# Fitting a minibinder to a universal stress protein

The target's only tryptophan sits on a strand beside a proline-rich stretch, at one edge of the binding site. That target is a universal stress protein from Planctomycetota, and its partner is a 91-residue helical minibinder.

Target sequence: MSVSIHRILCATDFSSPAQQALNYASTLAEKLQAELHVLHVVVEPLPLPGPKGSWILPDAVLPSLIQKAELELAAHTEAISLTTGSRPVCTVQVGYPIEQILKYAQDNEIDLIAVGSQGHTGLSRLLLGSVAEKIVRMATCPVLTVHPQSDR

Starting binder: PSLEDLVRVVRSRKNSSDDIKEVLIRVLKGELNMPEEFKEYVEEMKEFIEILSNIDLSSEEGLDEYAKTNYKLYEVQEKMKDYAEEYLRNQ

Predicted starting complex, target first:
Amino acid sequence: MSVSIHRILCATDFSSPAQQALNYASTLAEKLQAELHVLHVVVEPLPLPGPKGSWILPDAVLPSLIQKAELELAAHTEAISLTTGSRPVCTVQVGYPIEQILKYAQDNEIDLIAVGSQGHTGLSRLLLGSVAEKIVRMATCPVLTVHPQSDR
Amino acid sequence: PSLEDLVRVVRSRKNSSDDIKEVLIRVLKGELNMPEEFKEYVEEMKEFIEILSNIDLSSEEGLDEYAKTNYKLYEVQEKMKDYAEEYLRNQ
């Protein structure tokens, strides 16, 4: 029984490890003639204590975060469109990364998920970051983890 | 931010972990010494909350810092959740 890969999802938190994962996923999608999906999840803001006993509420910041994420996602994927001649399907979601990545993969019938092995706070080169580990454990399709490579 | 402030922040996130809250509350009550690795996560969380609470959201630089720090806070909370869950299971 052969395996067909038609849709590849790359989830990005805009970190350097995520960019390396995106580059790998883009190359793989091109070679397999698969549709590339790129997802960024804007983490839902917390209500936080502010100055003078006030609270900083999510509604005050969320629209700006979404707009910024959309611009940043477009910038990070622009090179892919120029190199391959086709545009990835780019999506910004709001919520919690693990939940939204898994939901997106199910809803869009993703055949392969690519993620960086580390995120913004990852320090161990031998361990998966918390998001990547849970995606590997919980996804219903194959997961490709991409480790950061040395520049030299 | 105090440990009580951290409990409120953990409680407010929709994917919050009862295990993180349990460990923090037991430490506040003196029933548990703060585990060393969990202590490191607590210090990171305090740092990120302080940054988020003081960012100038009217500037593009501030908004960029907010987005990155908010994501880092989420990552630390996921690490804390895993640690707390395993710690309480192994008592």

Every structure here is computed, and every verdict on binding comes from a prediction about the interface rather than a measurement. Each round makes replacements in the current lead, initially the starting binder, and only improvements carry forward.

## Round 1

Q: Which direction does predicted binding move with A67Q+Y71R+L73V?

A: Sharply downward. On binder helix 4, Tyr71 rests against the target's Asp13, His40, Val43, Pro97 and His120, whereas arginine only grazes target Gly119. Gln67 and Val73 find contacts, but the binder docks differently, so blame is hard to assign.

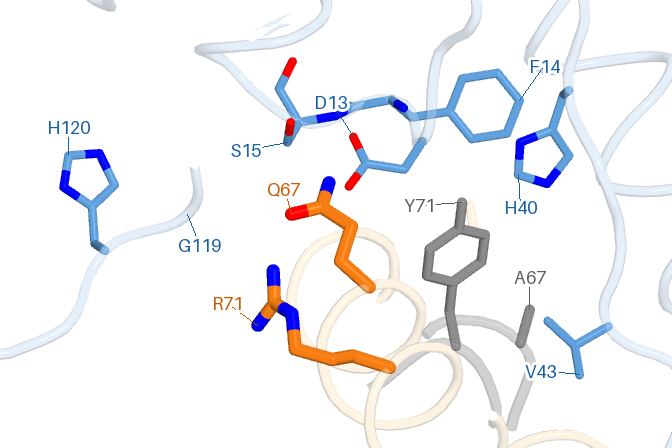
Y71R and A67Q near target Asp13, Phe14 and His120, with old side chains gray, new ones orange and target residues blue. These views use one predicted model apiece and draw its polar contacts as dashes; the text goes by what most predictions agree on, which may be fewer bonds.

## Round 2

Q: Is L63H+Y71L+E78Q a predicted upgrade over the current lead?

A: No, it's a downgrade. The pose changes, with Leu71 keeping only target His120 among its old neighbors. Neutral Gln78 loses the salt bridge to target Lys134, and His63's hydrogen bond to target Glu72 apparently cannot compensate.

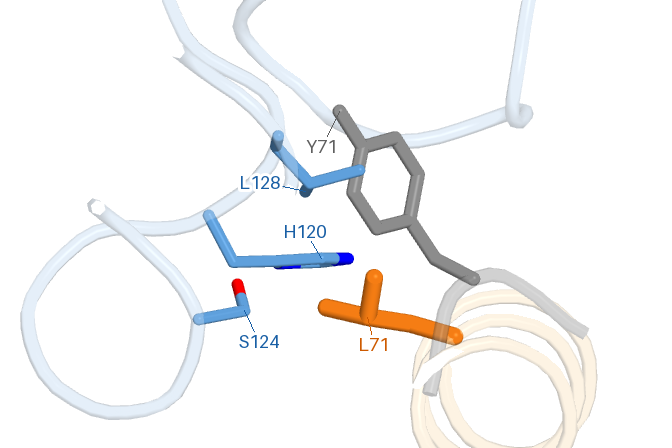
Y71L near target His120 and Ser124, with the old binder overlaid on the new pose.

## Round 3

Q: Does L63G+K72Q+E78R push predicted affinity up or down?

A: Neither, it seems. All three helix 4 positions lose their steady contacts, including Leu63's with target Ser64, Leu65 and Lys68. The binder settles elsewhere, and these losses don't explain the tie.

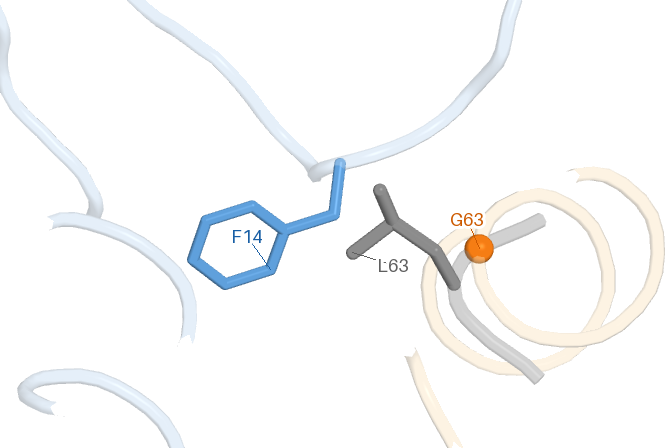
L63G near target Phe14, with the old binder overlaid on the new pose.

## Round 4

Q: Which way does modelled binding go with N15R+L63A+N70E?

A: It stays about flat, in an altered pose. Arg15 leaves target Tyr96 and Ala63 touches little. Glu70 keeps asparagine's hydrogen bond to the target's Val43 backbone and adds one to its His40, perhaps offsetting the losses.

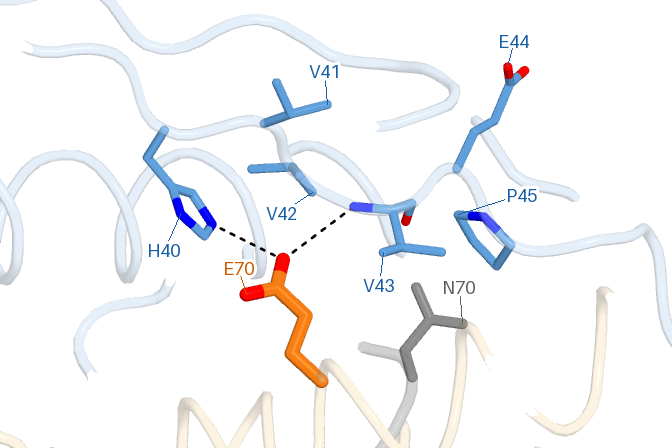
N70E beside target His40 and Val43.

## Round 5

Q: Is Y71E an upgrade for predicted binding?

A: No, it's a sideways move. The binder shifts, trading ring packing for hydrogen bonds to target His120 and Thr121, despite the like charge of target Asp13 nearby. The tyrosine may matter more for this particular pose than for predicted strength.

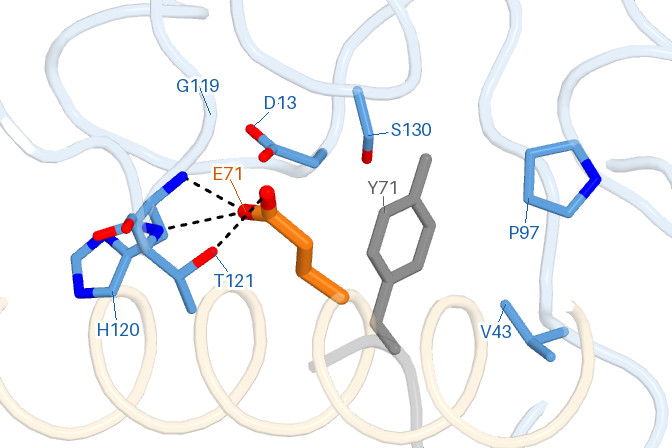
Y71E among target Asp13, His120 and Thr121.

## Round 6

Q: Does S58K+E60D+Q77R send expected affinity up or down?

A: Up, and this becomes the current lead. On helix 4, Arg77 lies against target Leu46, which glutamine only brushed; arginine's long hydrocarbon stem plausibly suits leucine. Lys58 has no steady contact and Asp60 only grazes target Lys68, but no replacement is tested alone.

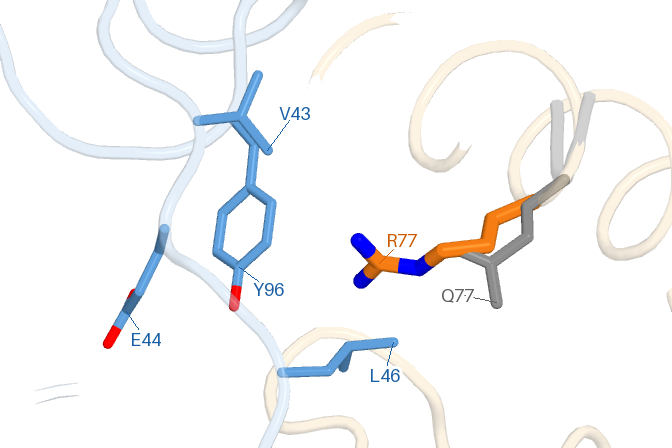
Q77R beside target Leu46.

## Round 7

Q: Where does predicted binding head with V9F+S53Y+K72D?

A: Downward. On helix 1, Phe9 contacts target Leu46 where valine met target Trp55. On helix 3, Tyr53 touches target Pro49 but loses serine's hydrogen bond to its backbone. Asp72 keeps lysine's neighbors, so suspicion falls on the bulky rings.

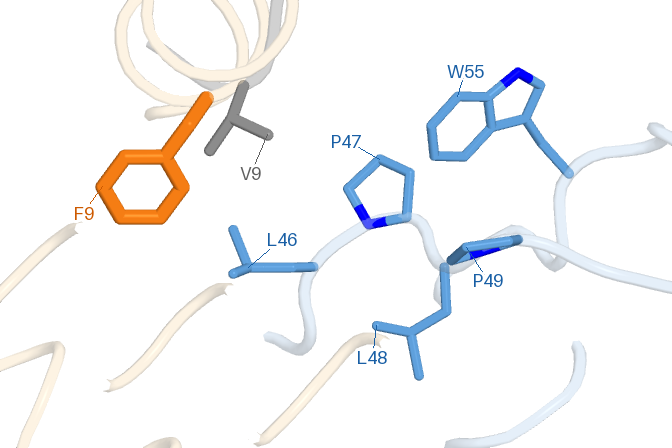
V9F near target Leu46 and Trp55.

## Round 8

Q: Is I20V+L32I+E44K a predicted improvement on the current lead?

A: Yes, it's an upgrade, and all three stay. None of these positions steadily touches the target, before or after. Binder Arg13 and Lys14 gain contacts with target Tyr96 while others fade, so any effect looks indirect.

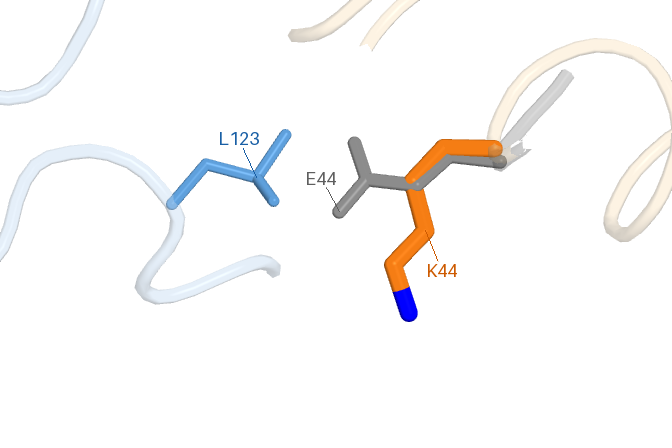
Binder replacement E44K, shown with target Leu123.

## Round 9

Q: Does I49R+L73I+Y74W raise or lower predicted affinity?

A: It falls steeply. On helix 4, Trp74 keeps tyrosine's largely hydrophobic surroundings but loses the hydrogen bond to the target's Ile98 backbone. Arg49 leaves target Leu48 for Pro49 and Trp55, while Ile73 still meets target Leu46. Either loss could be responsible.

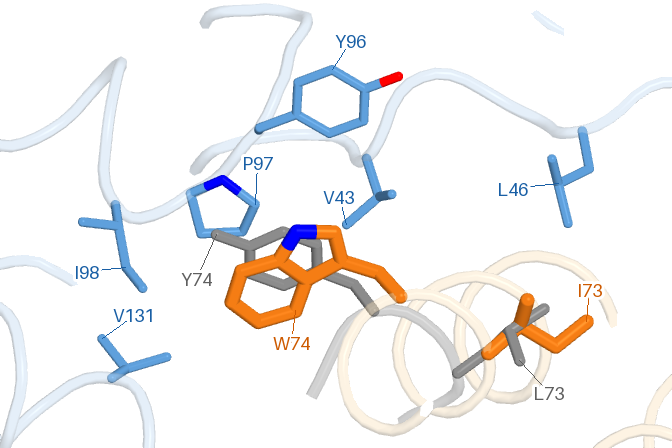
Y74W and L73I near target Leu46, Tyr96 and Ile98.

## Round 10

Q: Which direction does computed binding move with K72S?

A: Nowhere; it stays about level. Lysine leans on target His120 and Thr121, which the shorter serine scarcely reaches. That packing seems dispensable.

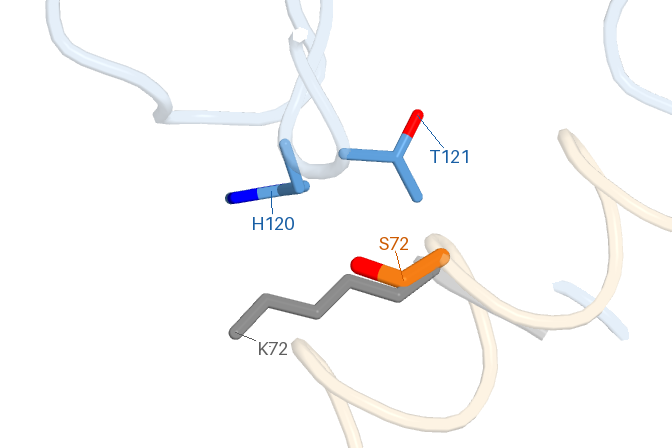
K72S beside target His120 and Thr121.

## Round 11

Q: Is S53V+N70D+E75N an upgrade in modelled binding?

A: No, it's a large downgrade. Val53 and Asp70 lose hydrogen bonds to the target backbone at Pro49 and Val43. Asn75 bonds to target Ser130 but drops glutamate's bonds to target His120 and Thr121. The combined polar losses are a likely cause.

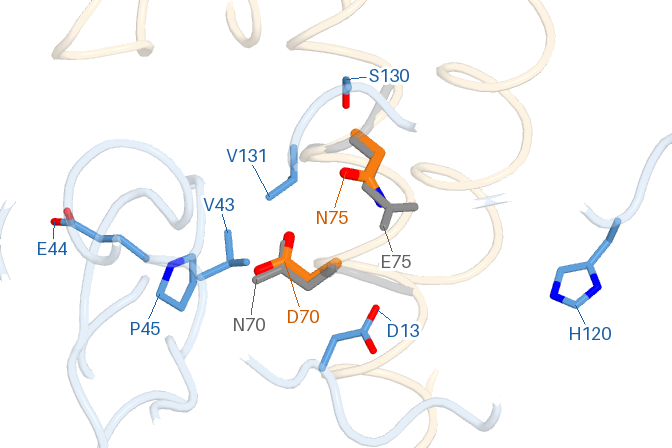
E75N and N70D near target Val43, His120 and Ser130.

## Round 12

Q: Does N15V+Y71S+D82W push predicted affinity up or down?

A: Down. Val15 cannot keep asparagine's hydrogen bond to target Glu99, and little Ser71 hardly reaches the tyrosine's neighbors. Trp82 gives up a salt bridge to target Lys134; binder Glu78 loses its bridge too, though binder Glu85 gains one.

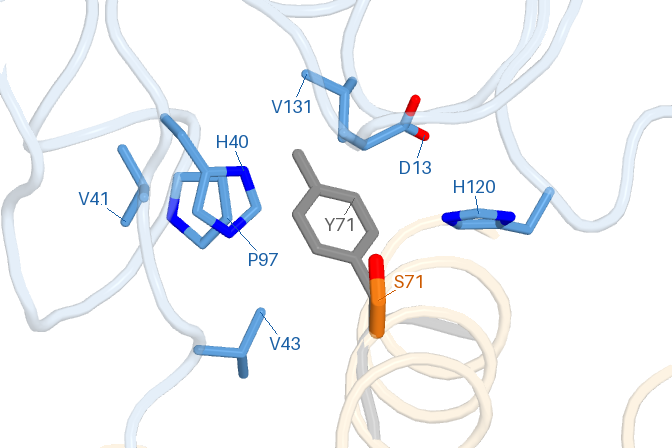
Y71S near target Asp13, Val43 and His120.

## Round 13

Q: Which way does expected binding move with I49D?

A: Downward. Isoleucine on helix 3 nestles against target Leu48, while aspartate merely skims target Pro49. A short, charged side chain appears ill suited to this greasy patch.

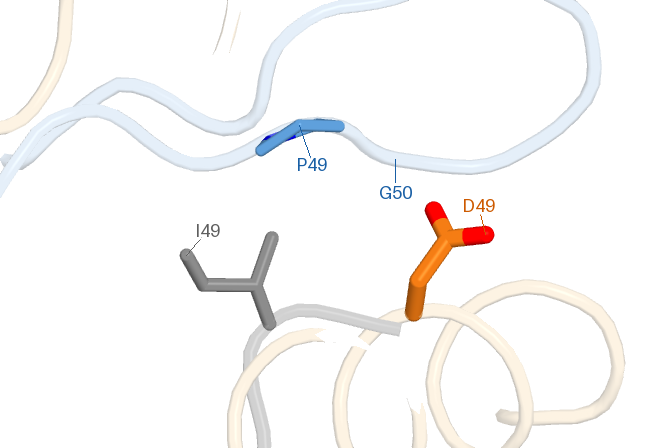
I49D near target Pro49 and Gly50, with the old binder overlaid on the new pose.

## Round 14

Q: Is N70A a predicted upgrade over the current lead?

A: No, it's about even. Alanine loses the hydrogen bond and most of the packing with target Val43. That bond looks optional, suggesting its loss alone doesn't explain round 11.

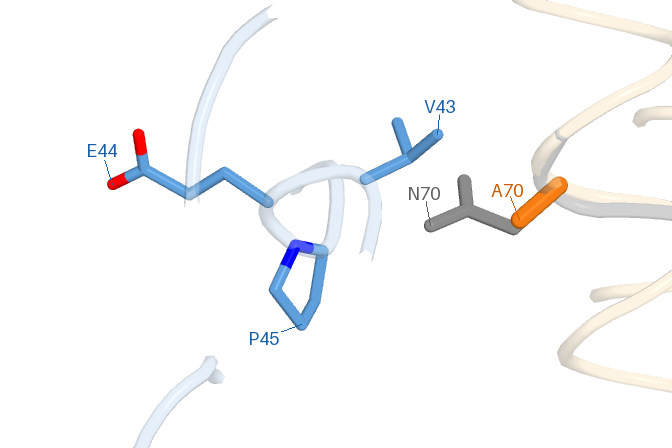
N70A beside target Val43.

## Round 15

Q: Does K14S+Y66F+E75L move modelled affinity up or down?

A: Neither, apparently. Ser14 loses a salt bridge to target Glu44 but hydrogen-bonds to target Tyr96. Phe66 gathers more hydrophobic neighbors, and Leu75 swaps its hydrogen bonds for target Leu123 and Leu127. New nonpolar packing may balance the polar losses.

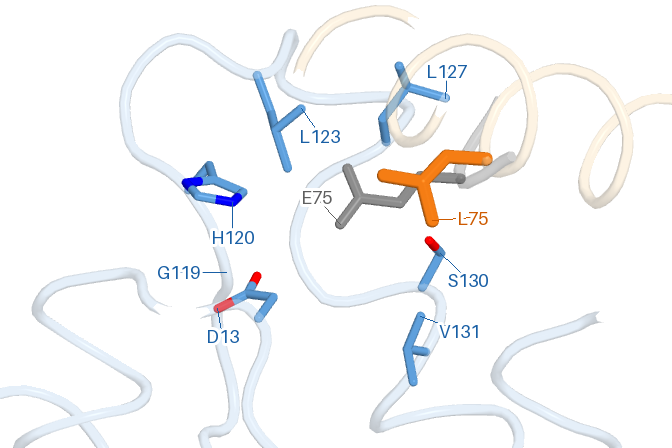
E75L near target His120, Leu123 and Leu127.

## Round 16

Q: Which direction does predicted binding take with R13F?

A: Upward, giving a new current lead. In the loop after helix 1, arginine lies against target Tyr96, whereas phenylalanine turns to target Leu46, a natural partner for a nonpolar ring. Binder Asp5 and Val9 also gain contact with target Trp55, which may help outweigh lost hydrogen bonds at binder Lys14 and Asn15.

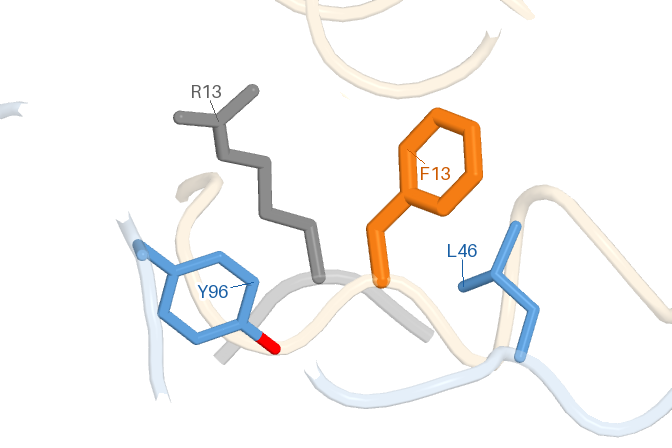
R13F with target Leu46 and Tyr96.

## Round 17

Q: Is S53I+Y66M+R77I an upgrade for predicted binding?

A: No, it's a downgrade. Ile53 cannot hydrogen-bond to the target's Pro49 backbone, and Ile77 hardly reaches target Leu46. Met66 keeps target Leu65 but exchanges Val61 for Pro45. Their individual costs remain unknown.

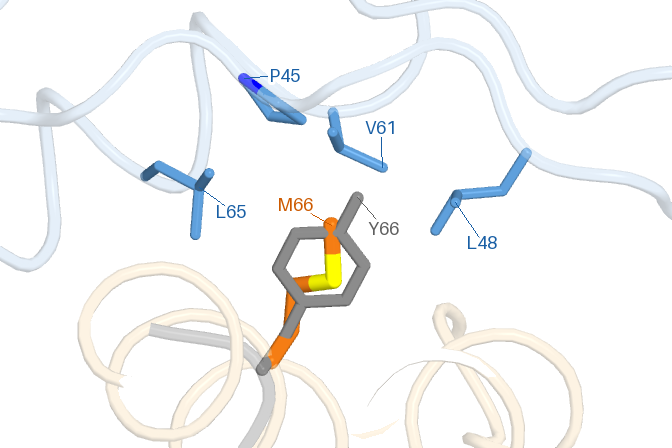
Y66M near target Pro45, Val61 and Leu65.

## What this target wants

The best design comes from round 16 and carries R13F+I20V+L32I+E44K+S58K+E60D+Q77R. It is predicted to bind far better than the start, with a confidently modelled interface.

Final binder: PSLEDLVRVVRSFKNSSDDVKEVLIRVLKGEINMPEEFKEYVEKMKEFIEILSNIDLKSDEGLDEYAKTNYKLYEVREKMKDYAEEYLRNQ

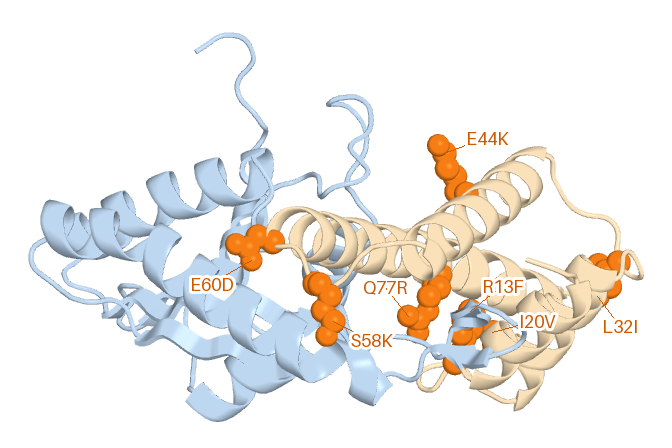
The final complex, with the target pale blue, the binder pale orange and the changed side chains as orange spheres.

The predictions favor nonpolar cover for the target's Leu46, Leu48, Pro49 and Trp55. Binder Phe13 and Ile49 have the clearest support from single replacements, and Val9, Leu73 and Arg77's long stem add packing. Small, polar Ser53 bonds to the backbone here, and every round replacing it fares worse, though always alongside other changes.

Along binder helix 4, the favored pose puts tyrosines at 71 and 74 against target Val43 and Pro97, with Tyr74 also bonding to the target's Ile98 backbone. Glu75 hydrogen-bonds to the target's His120 and Thr121, although leucine is tolerated in one combination. Acidic Glu78 and Asp82 pair with target Lys134, while binder positions 70 and 72 each accept a smaller residue.

The predictions argue against aspartate at binder position 49 and, less directly, against arginine there, hydrophobic residues at 53, tryptophan at 74 and asparagine at 75.